A phenylalanine sits in a loop of our target, just ahead of a glycine and two prolines, offering a broad, oily ring for a binder to lean on. The target is an arsenite methyltransferase from the Parcubacteria group, possibly just one domain of it, and the binder is a 64-residue, three-helix miniprotein. Every structure and outcome here is computed, not measured, with each design judged at its predicted interface.

The target: MFVKPEAIAKILDILPGMKVADFGAGAGFYTIPIAKKVGAAGKVYSLDIRKEALELIRSKSREMRLLNVETLLTDIEANEGSHLKDGSVDMVIISNILFQVEGKKKIAEEAFRILKPSGRVAVVEWDEEKKVFGPPLSHRVNRQAAEDFFLKSGFVFEKEFNAGESHYGIIFKRTK

The starting design, our first lead: MTKEEKREKARKEAKEDLKEGKERYKDEPKDAAFVQAEFDKAEEEGTEKAYKKFLLFVWRFVQG

In silico complex, binder last:
Amino acid sequence: MFVKPEAIAKILDILPGMKVADFGAGAGFYTIPIAKKVGAAGKVYSLDIRKEALELIRSKSREMRLLNVETLLTDIEANEGSHLKDGSVDMVIISNILFQVEGKKKIAEEAFRILKPSGRVAVVEWDEEKKVFGPPLSHRVNRQAAEDFFLKSGFVFEKEFNAGESHYGIIFKRTK
Amino acid sequence: MTKEEKREKARKEAKEDLKEGKERYKDEPKDAAFVQAEFDKAEEEGTEKAYKKFLLFVWRFVQG
Repeated sequence: MFVKPEAIAKILDILPGMKVADFGAGAGFYTIPIAKKVGAAGKVYSLDIRKEALELIRSKSREMRLLNVETLLTDIEANEGSHLKDGSVDMVIISNILFQVEGKKKIAEEAFRILKPSGRVAVVEWDEEKKVFGPPLSHRVNRQAAEDFFLKSGFVFEKEFNAGESHYGIIFKRTK
Repeated sequence: MTKEEKREKARKEAKEDLKEGKERYKDEPKDAAFVQAEFDKAEEEGTEKAYKKFLLFVWRFVQG
């Protein structure tokens, strides 16, 4: 049903030393395996609006002796909502956020702003195939809609990736 | 629909997705407990809004 955590870094082509921002980090599904892969020379910025989710991520980080995870309590829909500097990260993860926000353009613009030139954003959202679990179909952001949002924000399509049976995954690349 | 019918519909949906969320984390007790705790908050309040808030939470929390 879902991608196994140990496969995530390979699927996303995560390299040692990368700096990665996880928009809406939740349980740390992406944060934890990515932090393991980027290692001490890299960093993961885990952003969430829920204090309790960030506390869970910090607890998991301590148990696994990960020193390269920084949590930020923030609303990513706000102007410059990541509080990260221009061109400071190699990759942004946007997972299960777009279906529930109105500020999709602001989120794509924030990703563009903080990414280095040629940096990448991975978008993971609910697929239209499965109807039993997840948000109503009318709220879901399909592949074409995601492409339209990110292309208009200065990205180009790079590839699709396996995000599990209930989700689709697309990598976009920042041009220039 | 009446307010009570909307509340019960939201509650039924929340219970179904609680089951799926806990199954996703069946081997990760801290995550499963966190999902259950969020549902318990919705049950304590008992309103349509509380159940919908739980649904938005679980859909974000159970990531691909």

That ring is the target's Phe133. Each trial makes one or two substitutions in the current lead and is compared with it.

## Trial 1: R24M and K30R

In the binder's first helix, Arg24 rests against the target's Phe2. In the second, Lys30 touches the target's Leu56, hydrogen-bonds to its Ser59 and forms a salt bridge with its Glu63. With R24M and K30R, predicted affinity is essentially unchanged, and the lead stays. Met24 also reaches Phe133, while Arg30 keeps the lysine's partners, as one positive side chain often can for another.

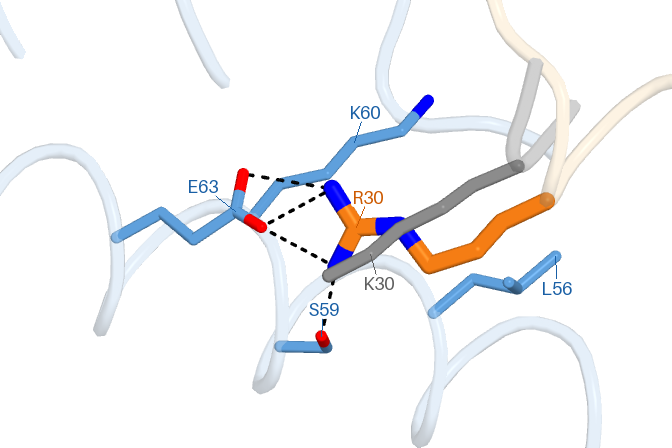
K30R beside the target's Leu56, Ser59, Lys60 and Glu63, with the old side chain gray, the new one orange and the target's residues blue. The close-ups each come from a single predicted structure, whose polar contacts are dashed; only those that persist from model to model count as bonds in the text.

## Trial 2: R24V and W59F

R24V revisits the contact with the target's Phe2. W59F changes a third-helix tryptophan that lies across the target's Phe99 and Phe133 through Pro136, its backbone hydrogen-bonded to Asn96. Predicted affinity is lower. Val24 still meets Phe2, and Phe59 picks up the target's Trp126 but misses Pro136. The smaller ring may cover the patch less well, though either substitution could be responsible.

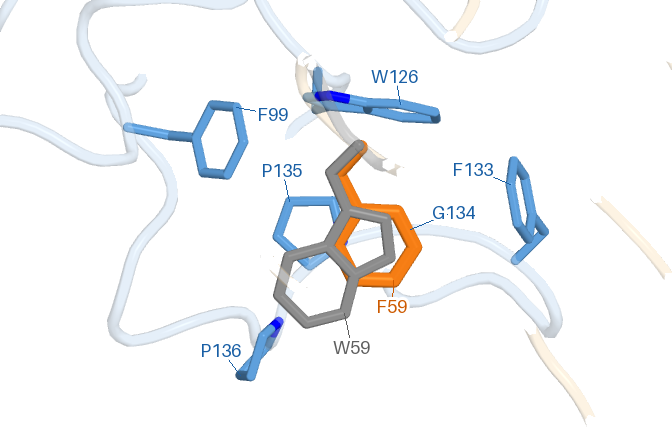
W59F among the target's Phe99, Trp126, Phe133, Gly134, Pro135 and Pro136.

## Trial 3: V62E

The binder's Val62, in its tail, leans on the target's Phe133 and makes a backbone hydrogen bond to Asn96. V62E alone gives lower predicted affinity. The variant cannot be placed reliably, so we have no new contacts to read. A charged carboxylate is probably a poor neighbor for that aromatic ring.

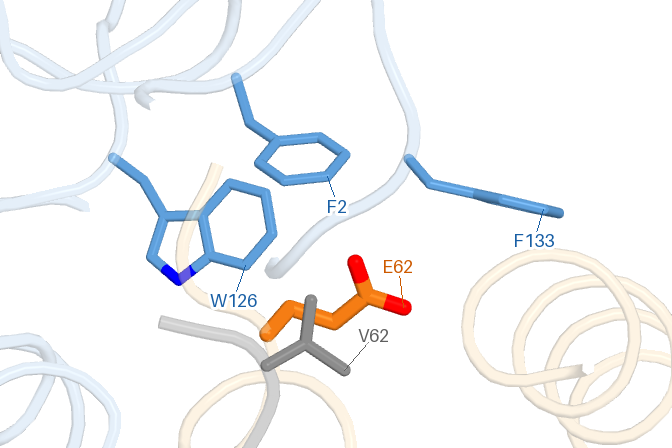
V62E near the target's Phe2, Trp126 and Phe133.

## Trial 4: R24K and L56I

Next, R24K alters the side chain facing the target's Phe2, and L56I a third-helix leucine that only grazes the target's Phe99 and Gln100. Predicted affinity holds about level, so neither is kept. Lys24 touches Phe2 and Phe133, and Ile56 settles against Gln100. Both substitutions preserve the side chain's character, which may be why little changes.

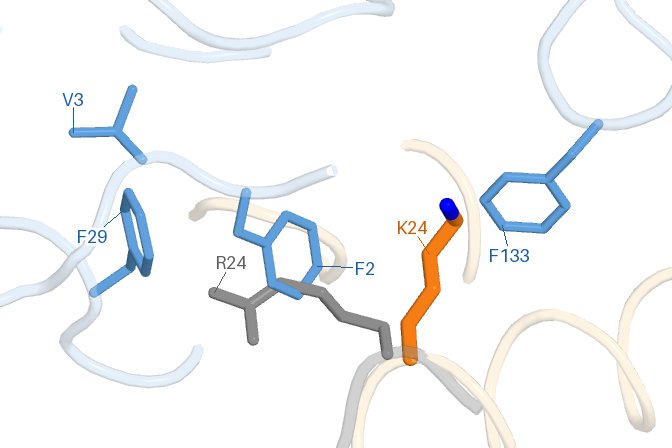
R24K with the target's Phe2, Val3, Phe29 and Phe133.

## Trial 5: E38D and G64N

E38D shortens a second-helix glutamate that forms a salt bridge with the target's Arg50. G64N gives a side chain to the binder's last residue, which brushes the target's Phe29, Ser95 and Asn96. The pair has lower predicted affinity. With no trustworthy placement for the variant, we cannot tell which substitution is responsible, or why.

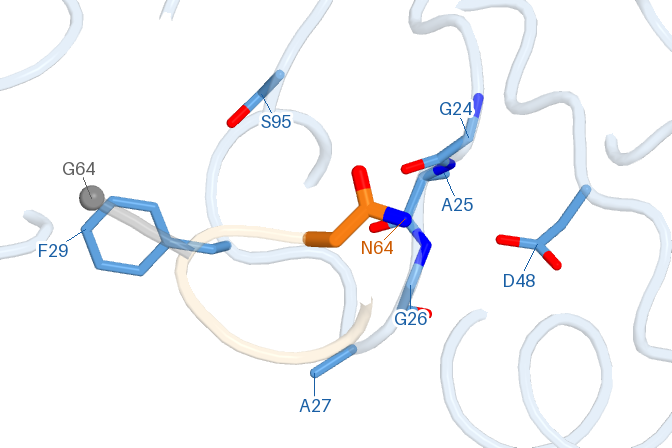
G64N, laid onto the earlier design's pose, near the target's Gly24 through Ala27, Phe29, Asp48 and Ser95.

## Trial 6: R60S and G64Q

The binder's Arg60, in the third helix, touches the target's Gln100 and pairs with Asp48, but also sits near the positive Arg50. We combine R60S with G64Q, at the lightly engaged terminus. Predicted affinity is higher, and this becomes the current lead.

Ser60 lies against the target's Phe99, and Gln64 against Phe2 and Phe29. The binder's Gln63 gains a hydrogen bond to Phe29's backbone, although its Phe61 leaves the target's Leu56. Relief of charge repulsion and a fuller fit at the tail could both outweigh the lost salt bridge.

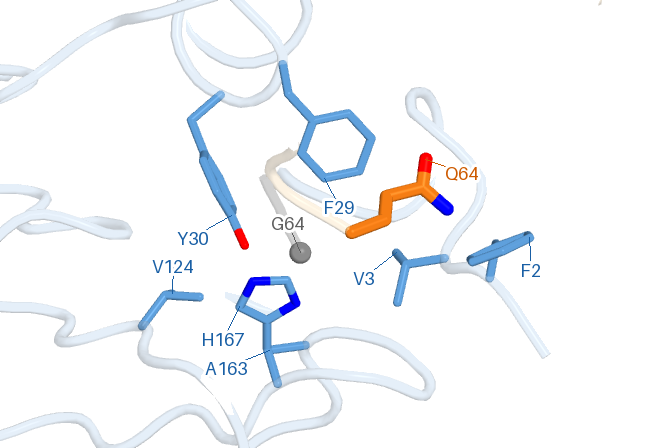
G64Q with the target's Phe2, Val3, Phe29, Tyr30 and His167.

## Trial 7: F34M and F57A

F34M replaces a second-helix ring resting on the target's Glu52 and Ala53, and F57A a third-helix ring resting on its Arg50. The result is about the same predicted affinity, and the lead stands. Met34 touches the target's Glu52 and Leu56, while Ala57 hardly reaches Arg50. The ring at 57 may be dispensable, or new hydrogen bonds, from the binder's Ser60 to the target's Gln100 and from its Val62 backbone to His167, may compensate.

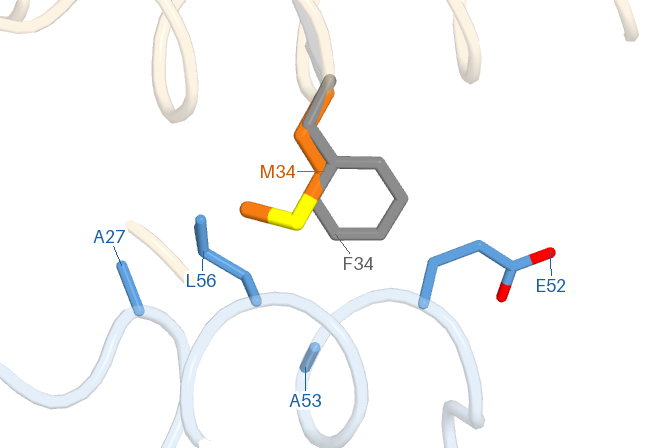
F34M beside the target's Ala27, Glu52, Ala53 and Leu56.

## Trial 8: D17I and E20K

The binder's Asp17 and Glu20 both flank the target's Phe133 from the first helix. After D17I and E20K, predicted affinity comes out lower. Both new residues still touch the ring, but the binder's Trp59 and Val62 lose their backbone hydrogen bonds to the target's Asn96, and its Gln63 loses the one to Phe29. The cost may lie in that more distant shift.

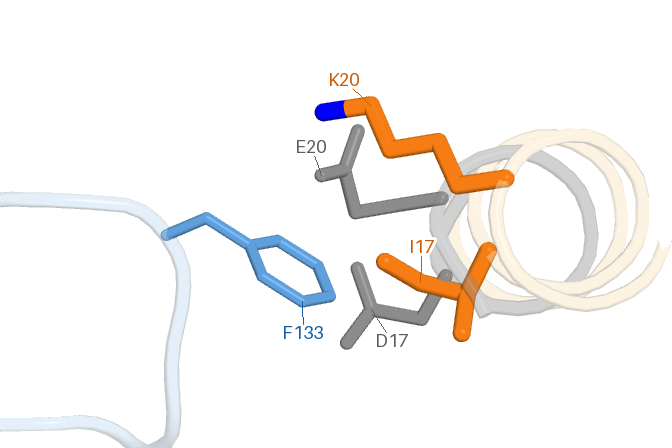
D17I and E20K next to the target's Phe133.

## Trial 9: D31M and W59I

D31M changes a second-helix aspartate paired with the target's Lys60, and W59I the tryptophan spanning the target's Phe99 and the Phe133 loop. Predicted affinity is far lower. No dependable bound arrangement emerges. Losing a salt bridge and a broad aromatic surface together is a plausible cause, but we cannot divide the blame.

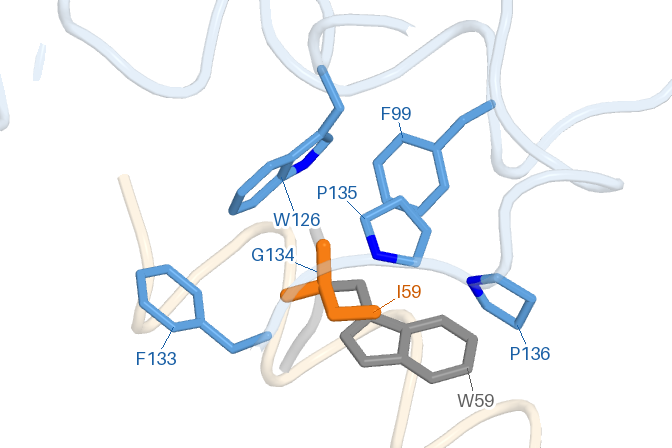
W59I among the target's Phe99, Trp126 and Phe133 through Pro136.

## Trial 10: G21N and Q63R

In the binder's first helix, Gly21 skims the target's Phe133. In the tail, Gln63 lies against the target's Phe29 and hydrogen-bonds to Ser95 and the backbone of Ala25, Ala27 and Phe29. G21N with Q63R leaves predicted affinity lower. Asn21 remains peripheral, while Arg63 touches Phe29 without any of those hydrogen bonds. Glutamine's amide both donates and accepts, which the longer, donor-only arginine side chain probably cannot imitate here.

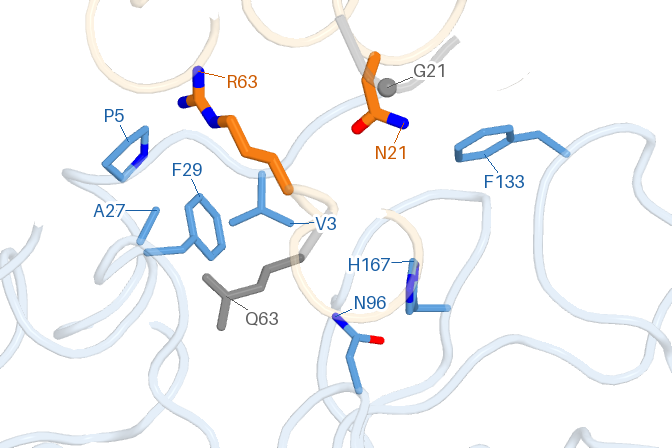
Q63R and G21N with the target's Ala27, Phe29, Asn96, Phe133 and His167.

## Trial 11: W59F

Now W59F comes alone, replacing the tryptophan that covers the target's Phe99 and Phe133 through Pro136, with backbone hydrogen bonds to Asn96 and Trp126. Predicted affinity is lower for the phenylalanine. It keeps most neighbors and lies against Trp126, but loses the Asn96 bond and, as in trial 2, Pro136. Tryptophan's full breadth seems to matter.

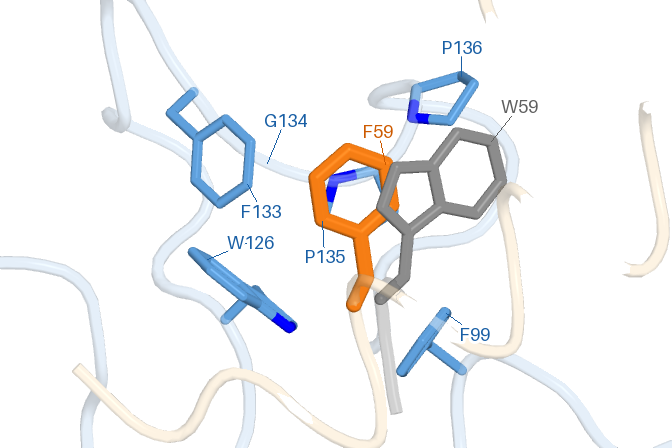
W59F beside the target's Phe99, Trp126 and Phe133 through Pro136.

## Trial 12: F34V and K41S

On the binder's second helix, Phe34 contacts the target's Glu52 and Ala53, and Lys41 forms a salt bridge with Glu52. Together, F34V and K41S yield lower predicted affinity. Val34 reaches only Glu52, Ser41 has no lasting partner, and the binder's Trp59 loses the target's Asn96 and Pro136. The shorter side chains may leave the binder less well seated.

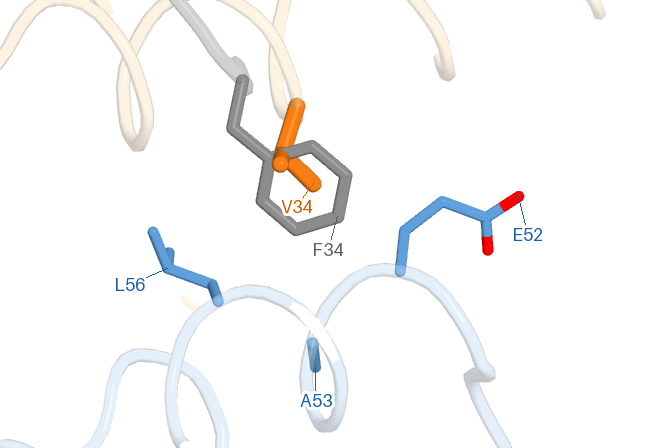
F34V facing the target's Glu52, Ala53 and Leu56.

## Trial 13: F34Y

F34Y adds a hydroxyl to the same ring over the target's Glu52 and Ala53. This time predicted affinity is higher, and the variant becomes the current lead. Tyr34 keeps both contacts and extends to the target's Leu56. No new hydrogen bond appears, so fuller coverage of this helix is the likelier explanation.

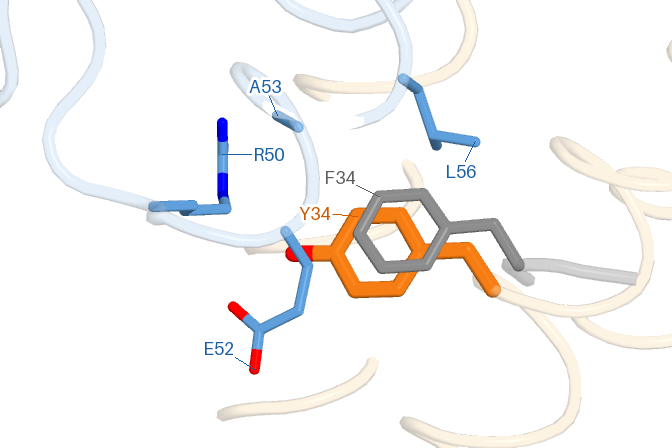
F34Y with the target's Arg50, Glu52, Ala53 and Leu56.

## Trial 14: D31E and S60G

D31E lengthens the acid paired with the target's Lys60. S60G removes a side chain that here touches the target's Phe99 and hydrogen-bonds to Arg50. Predicted affinity hardly moves, and we keep the lead. Glu31 retains the salt bridge and adds the target's Leu56, while Gly60 makes only glancing contact. Either both positions are tolerant or the effects cancel.

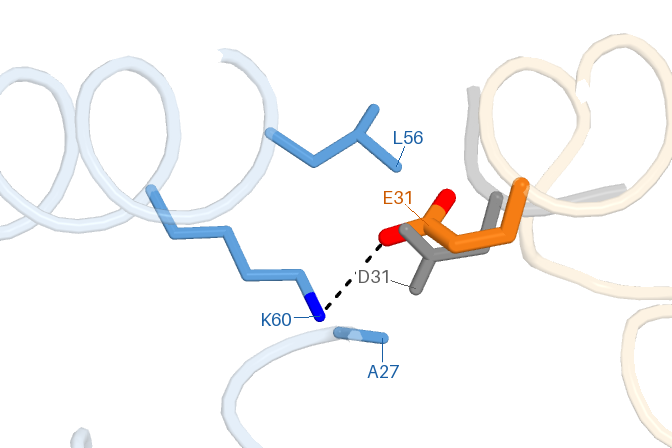
D31E near the target's Ala27, Leu56 and Lys60.

## Trial 15: D17P and E28W

The binder's Asp17 borders the target's Phe133, and its Glu28, in a loop, just brushes the target's Lys60. For D17P with E28W, predicted affinity is lower. The new residues make much the same contacts, but the binder's tail loses hydrogen bonds to the target's Asn96, Ala25 and Ala27. Proline may distort the first helix, though its effect is not isolated.

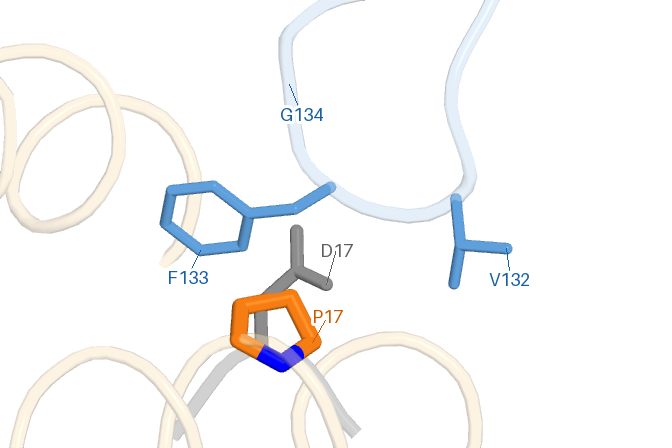
D17P beside the target's Val132, Phe133 and Gly134.

## Trial 16: E8Q and Y25L

E8Q and Y25L both fall in the binder's first helix, where Glu8 has no regular partner and Tyr25 touches the target's Ala27. Predicted affinity is higher with this pair, giving a new current lead. Neither Gln8 nor Leu25 keeps up a contact with the target, so the contacts do not explain the gain.

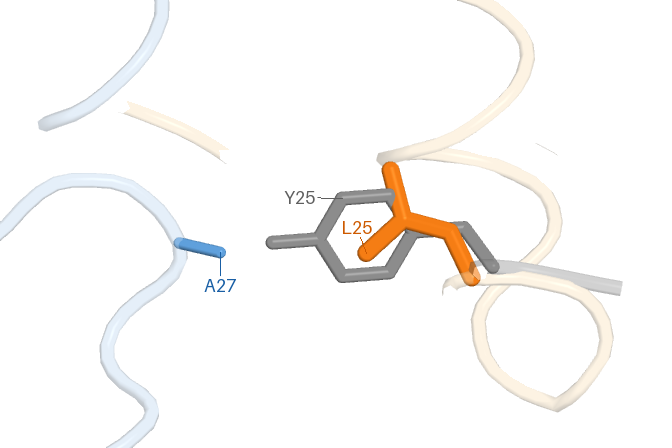
Y25L near the target's Ala27.

## Trial 17: E38K and F57L

The binder's Glu38 now sits near a like charge, the target's Glu52, while its Phe57 rests on the target's Arg50. E38K and F57L produce lower predicted affinity. Lys38 does form a salt bridge with Glu52, and Leu57 scarcely meets Arg50, though alanine was tolerated there in trial 7. Losses elsewhere may matter: the binder's Asp17 and Arg24 leave Phe133, and its Tyr34 leaves Ala53.

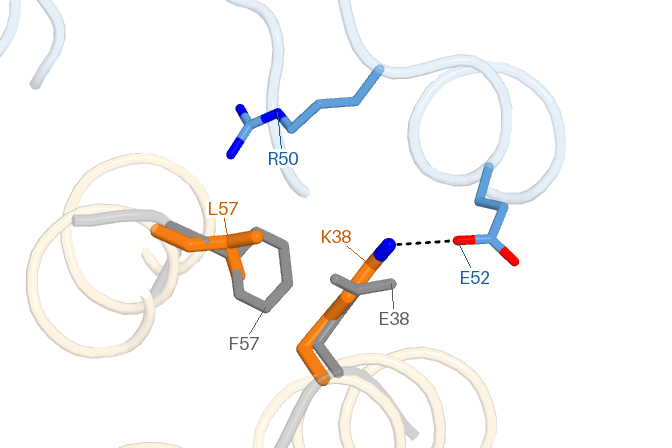
E38K and F57L with the target's Arg50 and Glu52.

## Trial 18: E28I and Q64V

E28I changes the loop residue that skims the target's Lys60, and Q64V the terminal glutamine lying against its Phe2 and Phe29. The variant's predicted affinity is lower. Ile28 stays peripheral, Val64 reaches only Phe29, and the binder's Asp17, Arg24 and Val58 come away from Phe133. Valine may be too short to span both rings.

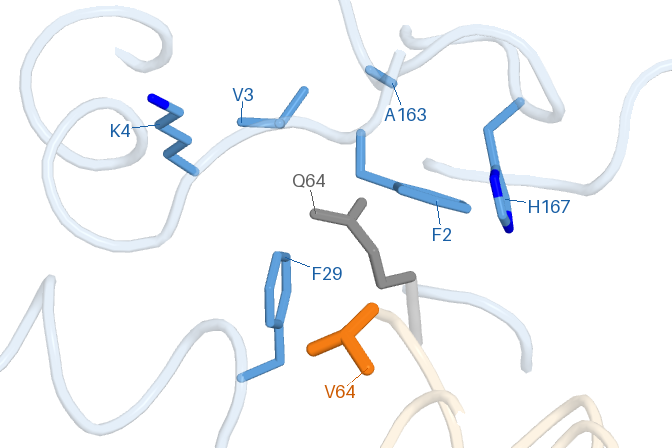
Q64V with the target's Phe2, Val3, Phe29 and His167.

## What this target wants

The best design comes from trial 16 and carries E8Q, Y25L, F34Y, R60S and G64Q. Its predicted affinity is far higher than the starting design's, and its interface is modelled with confidence.

Its sequence: MTKEEKRQKARKEAKEDLKEGKERLKDEPKDAAYVQAEFDKAEEEGTEKAYKKFLLFVWSFVQQ

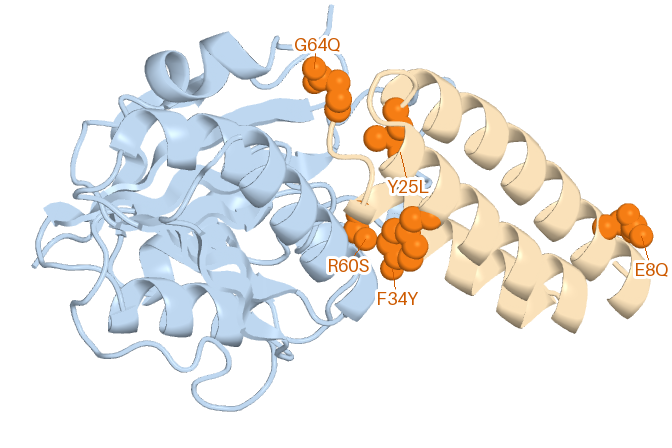
The final complex, with the target pale blue, the binder pale orange and side chains that differ from the start as orange spheres.

The predictions favor a binder anchored by its third helix and tail. They favor tryptophan at 59, spanning the target's Phe99 and the Phe133 loop, and nonpolar valine over glutamate at 62. Paired substitutions point, less firmly, to a small residue at 60, glutamine at 63 for its hydrogen bonds, and glutamine at 64 to reach the target's Phe2 and Phe29.

On the binder's second helix, they favor tyrosine at 34, and retain a positive residue at 30 and an acid at 31, opposite the target's Glu63 and Lys60. They argue against shrinking the tryptophan, charging position 62, or changing the first helix in ways that loosen the tail's hydrogen bonds. Even an added salt bridge can come with lower predicted affinity when contacts around Phe133 slip.